# Side-chain changes in a minibinder against a transcriptional regulator

The binder covers a largely helical face of a transcriptional regulator, where exposed aromatic and aliphatic side chains lie among charged ones, with loops alongside. All structures and outcomes here come from computational prediction and may differ from real binding.

Target: MTYTTEQIKDIINNYPIYIKRIFELKRSYYENIMGGNTALYGIEATLPKGNGSNSDPVFNEINRILKTDKTITRLENKVKYIQNRWDRVIDERMAIVLSDKLSGYTIYDSAEKLDCSPQRISQIFNEIAELLKD

Starting binder: MLTEEEEEEILEEAERRLRELVNRPGATEQEVEKLSIELMFGALQAGVSDIALLRLHRIVTTFFRRWRAKQRQ

The predicted pose of the binder on its target:
Amino acid sequence: MTYTTEQIKDIINNYPIYIKRIFELKRSYYENIMGGNTALYGIEATLPKGNGSNSDPVFNEINRILKTDKTITRLENKVKYIQNRWDRVIDERMAIVLSDKLSGYTIYDSAEKLDCSPQRISQIFNEIAELLKD
Amino acid sequence: MLTEEEEEEILEEAERRLRELVNRPGATEQEVEKLSIELMFGALQAGVSDIALLRLHRIVTTFFRRWRAKQRQ
Repeated sequence: MTYTTEQIKDIINNYPIYIKRIFELKRSYYENIMGGNTALYGIEATLPKGNGSNSDPVFNEINRILKTDKTITRLENKVKYIQNRWDRVIDERMAIVLSDKLSGYTIYDSAEKLDCSPQRISQIFNEIAELLKD
Repeated sequence: MLTEEEEEEILEEAERRLRELVNRPGATEQEVEKLSIELMFGALQAGVSDIALLRLHRIVTTFFRRWRAKQRQ
């Protein structure tokens, strides 16, 4: 899949929303199928469930269903586009701006961190999007 | 509402569990995926901030990429 520079900027700007939505949707599937037993998959569990088991049939079935969800698939493809290409960002300032965007910080947060204008951050962001284009 | 310190503890514990798994000989893709989703669900259930959730997702993604790199060796 190829994207324009503006589409890539849009994907990066919405990346935090995509992540949260993806995991909200996945959790909804697990809750509906597992009958609310998702607490066993969380940090509150004392031991990881299914330790070493590659044949967990319930987990496998839920994952199969998740892969057919068109919304999850569409959002995950956008997220993966960025993840597969962020290694192209070598410049330290570009890396900070990209990291901030993917973490949900604003251009004003980045401007303060890098001691430059928000306008300069926007220019750096455009350069990042050009770099991630195929 | 979690304090910043409580959120850091959650992220540190998640990192410890991920590091242990990806360093284990014979860890499988399904095992890494299962732990990753369990940690994300736990963070959502605990009510971490949006920023902490994104930080956790980045940790999860980083360890998955490290695990993938080891599989190519």

The binder has three helices and meets the target mainly through the second and third. Each mutant is built on and compared with the incumbent, the best design so far. Changes always refer to the binder, and target residues are marked as such.

## 1. E31A+L53M

E31, in helix 2, hydrogen-bonds to the backbone of target G52, while L53, in helix 3, rests against target K20. The mutant shows a large predicted loss. A31 makes no lasting contact, and M53 only grazes target F23. Giving up a hydrogen bond and a packing contact for so little may explain the result.

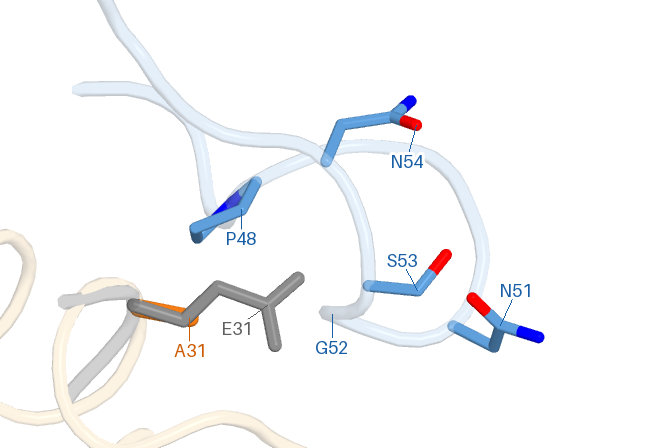
E31A near target G52 and N54, with the old side chain gray, the new one orange and target residues blue. Throughout, dashed lines are the polar contacts of just the one model drawn; a bond that most other predictions lack is treated as absent in the text.

## 2. T28A+F41W+L44Y+R58Y

Loop residue T28 and helix 3 residue R58 hydrogen-bond to target N54 and S99, respectively. In helix 2, F41 lies against target K26, R27 and Y30, and L44 against target F23. Predicted binding is weaker. The pose shifts, A28 loses contact, and W41 moves to target A39, L40 and I43. Y44 hydrogen-bonds to target R27, and Y58 reaches target W86. The enlarged rings in helix 2 may not fit the original arrangement.

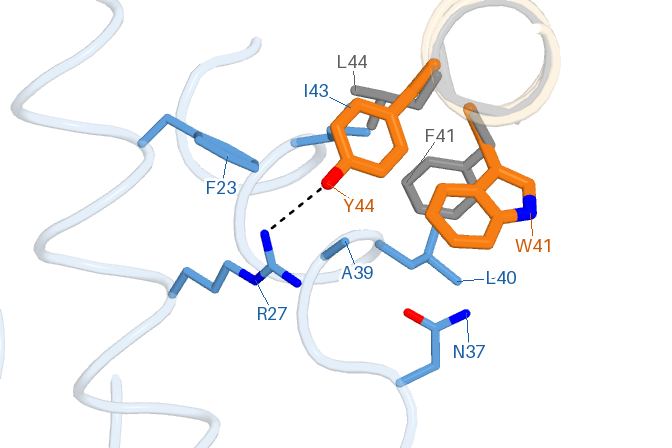
F41W+L44Y near target F23, R27 and L40, with the old binder laid onto the new pose.

## 3. Q30H+E33V

Early in helix 2, Q30 contacts target N54 and F59 and hydrogen-bonds to target N60, whereas E33 just brushes target F59. The pair is predicted to impair binding severely. No reliable pose emerges, so the new contacts are unknown. Histidine may be unable to reproduce glutamine's hydrogen bond, and valine is less favorable in a helix than glutamate.

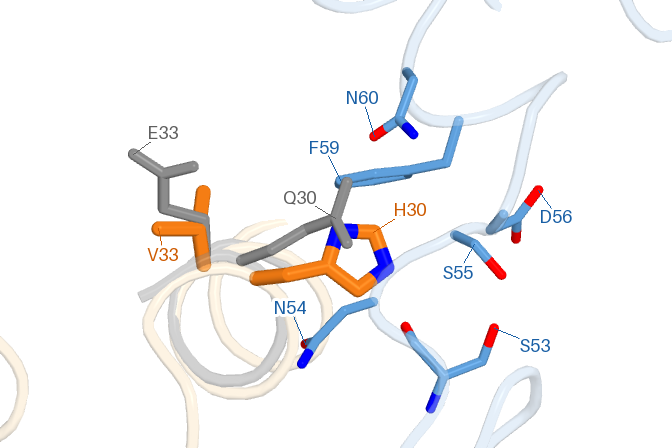
Q30H+E33V near target N54, F59 and N60, with the mutant laid onto the earlier pose.

## 4. E33P+L44I+L54W+R65H

E33 is marginal to the interface, and L44 touches target F23. In helix 3, L54 sits against target P16, I19 and S103, while R65 bonds to the backbone of target Q83 and pairs with target D87. This mutant is predicted to bind far worse, and its placement is uncertain. Proline could disrupt helix 2, tryptophan could crowd its site, and histidine probably cannot sustain the salt bridge.

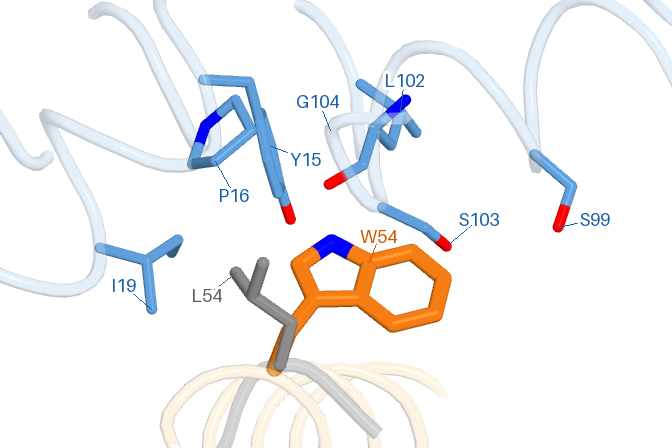
L54W beside target P16, I19 and S103.

## 5. Q30E+E33S

Q30 supplies the hydrogen bond to target N60, and E33 lies at the edge of target F59. A large predicted loss follows. E30 still meets target F59 but bonds to the backbone of target D56 instead, and S33 remains peripheral. A negative charge so near an aspartate may be unfavorable, though serine could also weaken the helix.

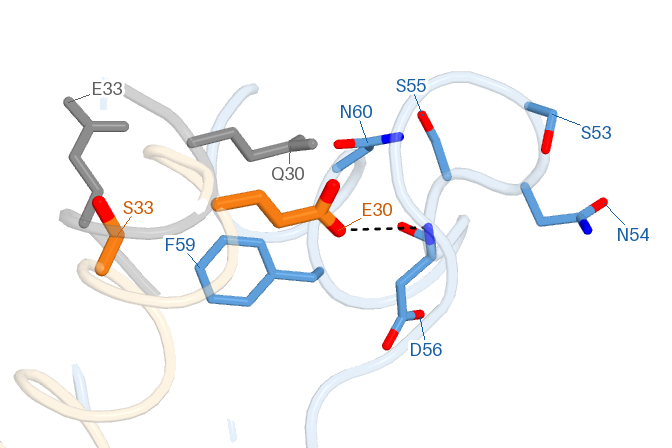
Q30E+E33S near target D56, F59 and N60.

## 6. I37N+R58F

I37, midway along helix 2, contacts target Y30 and F59, and R58 hydrogen-bonds to target S99. The combination is predicted to improve binding. N37 only skims target F23 and K26, but F58 settles against target W86. Binder F41 also gains target F23, and L44 gains target E24. Aromatic packing against the tryptophan is a plausible benefit, although neither change is tested alone. Both are carried forward.

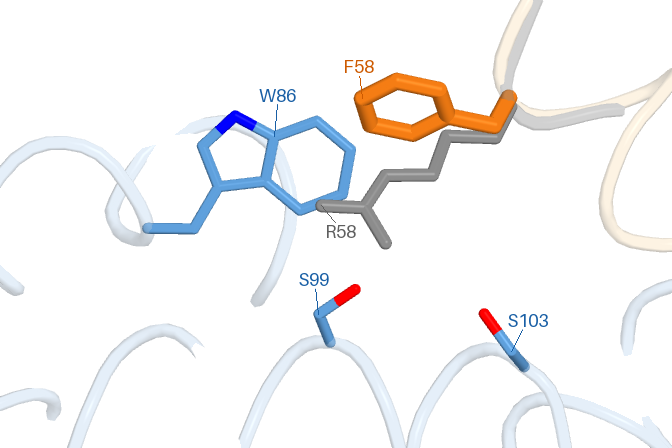
R58F with target W86, S99 and S103.

## 7. E9L+N37I+G42E+L44F

E9, in helix 1, has no stable target contact. N37 lightly touches target F23 and K26, binder G42 grazes target Y41 and G42, and L44 meets target F23 and E24. Predicted binding is much weaker. I37 returns to target F59, F44 lies against target F23 and R27, and neither L9 nor E42 engages. Binder F41 loses target K26, so the bulkier residues may unsettle helix 2.

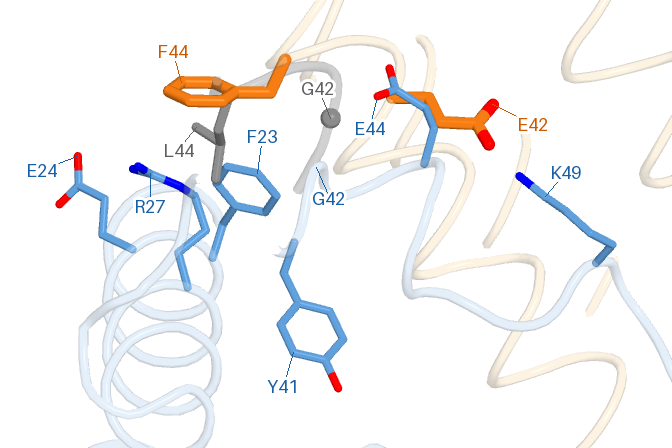
G42E+L44F near target F23, R27 and Y41.

## 8. Q45N+I51K

Q45, in helix 2, hydrogen-bonds to target T38, and I51, in helix 3, leans on target Y105. Predicted binding is essentially unchanged, and the incumbent stays. N45 bonds to target R27 instead, while K51 keeps the tyrosine contact, presumably through its aliphatic stem. Each old interaction thus appears to have a comparable replacement.

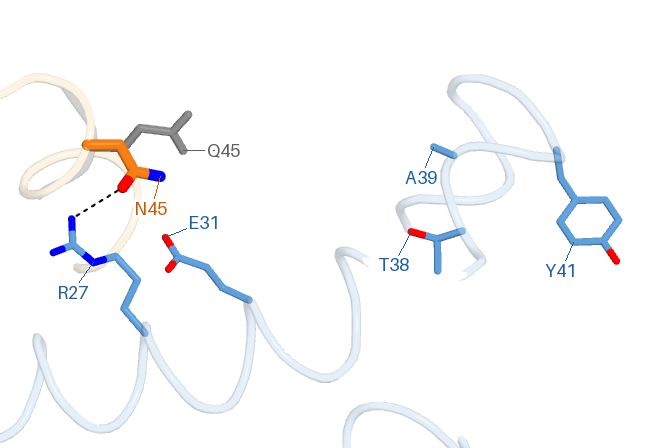
Q45N near target R27, T38 and Y41.

## 9. I10F+K34D

I10, in helix 1, touches target I43. K34, in helix 2, forms a salt bridge with target D56 and rests on target F59. There is no clear predicted gain or loss, and neither change is kept. F10 disengages and D34 scarcely reaches target P48, while binder H57 acquires a hydrogen bond to target Y15. The salt bridge may be dispensable, or its loss may be offset.

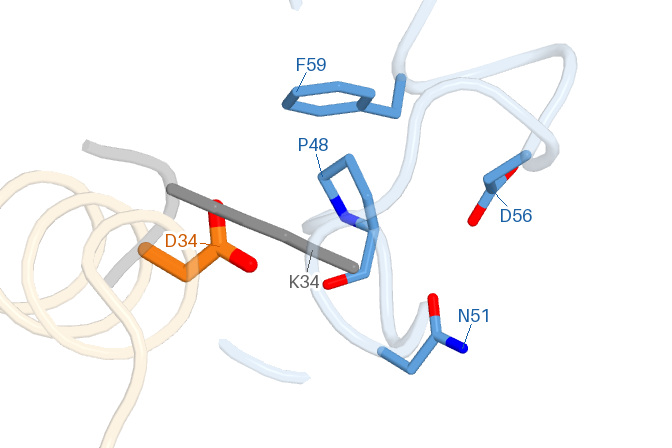
K34D near target P48, D56 and F59.

## 10. E6S+R17L+E31L+L54A

In helix 1, E6 makes no persistent contact and R17 bonds to the backbone of target A45. E31 bonds to that of target G52, and L54 contacts target P16, I19 and S103. The mutant is predicted to bind worse. S6 stays unengaged, L17 meets target I43 and L47, L31 meets target P48, and A54 no longer reaches target I19. The new nonpolar contacts probably fail to repay the lost hydrogen bonds and reduced packing.

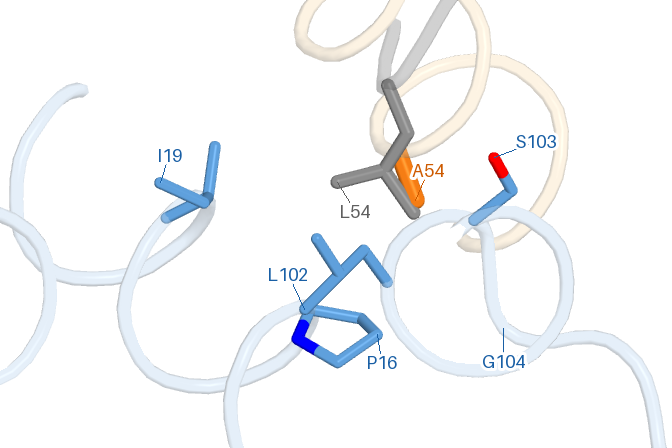
L54A beside target P16, I19 and S103.

## 11. F41L+H57W

F41 spans target F23, K26, R27, Y30 and Y41, while H57, in helix 3, contacts target I19 and F23. Predicted binding stays about level, leaving the incumbent in place. L41 retains all its partners except target Y41. W57 adds target Y15, with a hydrogen bond, and target V79. Position 41 seems not to require a ring, though the tryptophan could mask a cost.

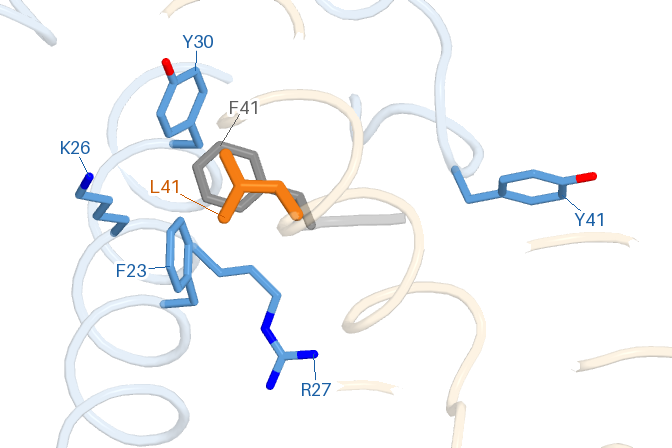
F41L among target F23, K26, R27, Y30 and Y41.

## 12. K34R+N37F+E38M+I51V

K34 engages target D56 and F59, and I51 touches target Y105. N37 lies loosely by target F23 and K26, and E38 by target Y30, Y41 and L47. The predicted loss is large. In a shifted pose, R34 keeps the salt bridge and F37 meets target F59 and I62, but M38 and V51 hold no contacts. The new ring may draw helix 2 out of position, as binder Q30 loses target F59 and N60.

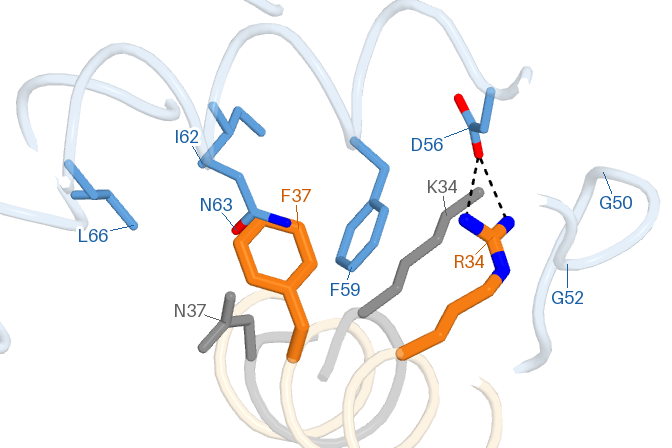
K34R+N37F near target D56, F59 and I62.

## 13. K34M+F41I+L53F+T61V

K34 pairs with target D56, and F41 covers the patch around target Y30. In helix 3, L53 touches target K20 and T61 touches target W86. Together these changes give a predicted gain and enter the incumbent. M34 lies on target F59 without a salt bridge, and I41 keeps its patch apart from target F23. F53 now spans target I19, K20 and F23, and V61 meets target Q83 and W86. Binder N37 and H57 hydrogen-bond to target K26 and Y15, respectively. Better nonpolar fit is a likely reason, but the credit cannot be divided.

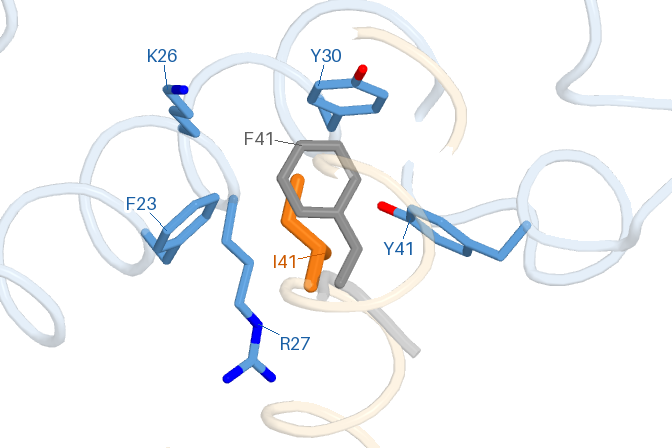
F41I among target K26, R27, Y30 and Y41.

## 14. Q45N+L54M

In this incumbent Q45 rests against target Y41, and L54 against target P16, I19 and S103. Predicted binding is stronger, and both changes are retained. N45 adds a hydrogen bond to target R27, while M54 extends to target Y15. Since Q45N brought no net change alongside I51K in mutant 8, the longer, flexible methionine may matter more, although the background differs.

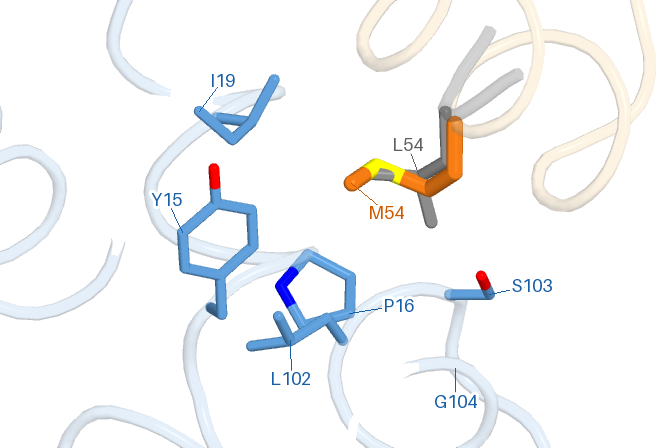
L54M with target Y15, P16, I19 and S103.

## 15. N37D+H57F

N37 hydrogen-bonds to target K26, while H57 bonds to target Y15 and also contacts target I19. These changes are predicted to impair binding greatly. The binder adopts a different pose, with D37 paired to target R27 and F57 against target Y30 and L40. Phenylalanine lacks the ring nitrogen that lets histidine or tryptophan bond to the tyrosine, and the added charge may favor the relocation.

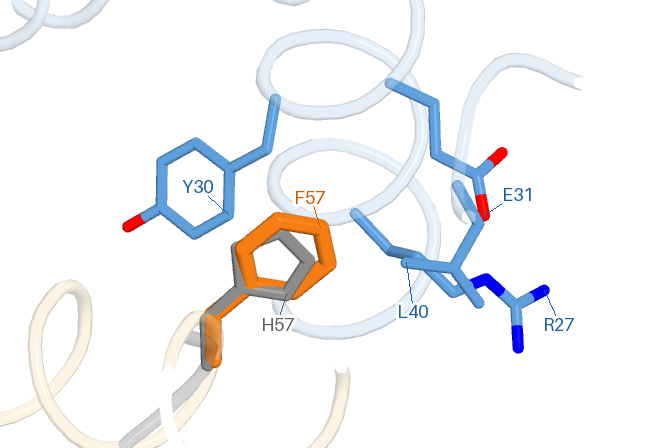
H57F near target Y30 and L40, with the old binder laid onto the new pose.

## 16. E33L+M54L

E33 only grazes target K67, whereas M54 contacts target Y15, P16, I19 and S103. The mutant is predicted to bind far worse. L54 loses target Y15, and L33 makes slight contact with target F59. Leucine at 54 served earlier incumbents, which casts suspicion on E33L, but the contacts do not explain a loss this large.

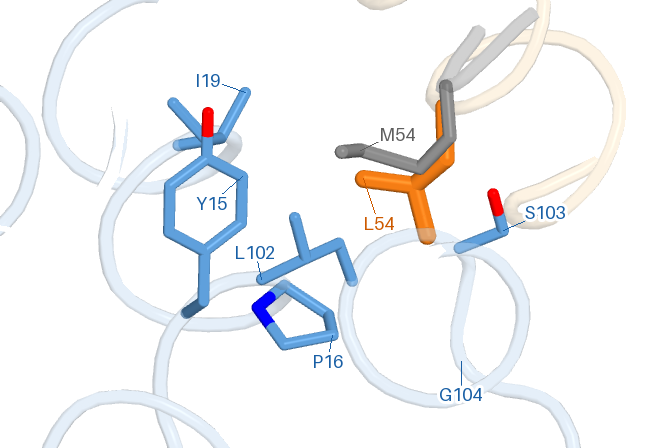
M54L beside target Y15, P16, I19 and S103.

## 17. N45Q+M54A

N45 bonds to target R27 and touches target Y41, and M54 occupies the site by target Y15 and I19. The result is a predicted loss. Q45 touches target R27 without the hydrogen bond, and A54 retains only target S103. Binder H57 loses its bond to target Y15, and F58 loses target Y15 and L102. Alanine probably underfills the site and loosens its neighbors' packing.

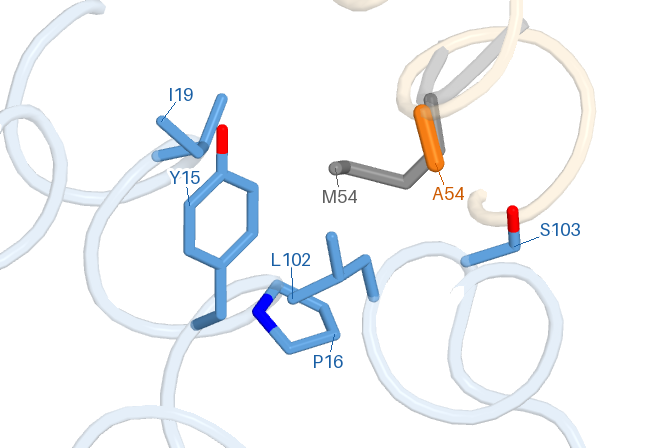
M54A near target Y15, I19 and S103.

## The final design and what the target favors

Mutant 14 is the best overall. It carries K34M+I37N+F41I+Q45N+L53F+L54M+R58F+T61V and is predicted to bind far better than the starting binder, with a confidently modelled interface.

Final binder: MLTEEEEEEILEEAERRLRELVNRPGATEQEVEMLSNELMIGALNAGVSDIAFMRLHFIVVTFFRRWRAKQRQ

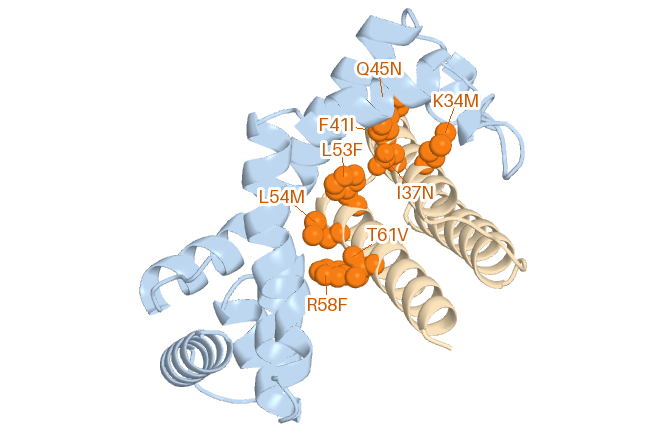
The final complex, with the target pale blue, the binder pale orange and side chains that differ from the start as orange spheres.

The predictions favor a largely nonpolar face on binder helix 3. F53 covers target I19, K20 and F23, methionine at 54 reaches target Y15, and F58 and V61 meet target W86. Position 57 appears to suit a ring that can hydrogen-bond to target Y15. Salt bridges flank this face, from D50 to target K20 and from R65 to target D87.

On helix 2, they favor medium-sized nonpolar residues at 34, 40, 41 and 44, against target F59, F23, Y30 and the stems of target K26 and R27. Short, neutral amides at 37 and 45 hydrogen-bond to those two basic residues. Most of these preferences are inferred from changes made in combination.

The predictions argue against alanine or tryptophan at 54, enlarged rings at 41 and 44, and replacing N37 with a hydrophobic or acidic residue. They also favor leaving Q30, E31 and E33 alone: every mutant altering one of them has weaker predicted binding, even though E33 hardly contacts the target.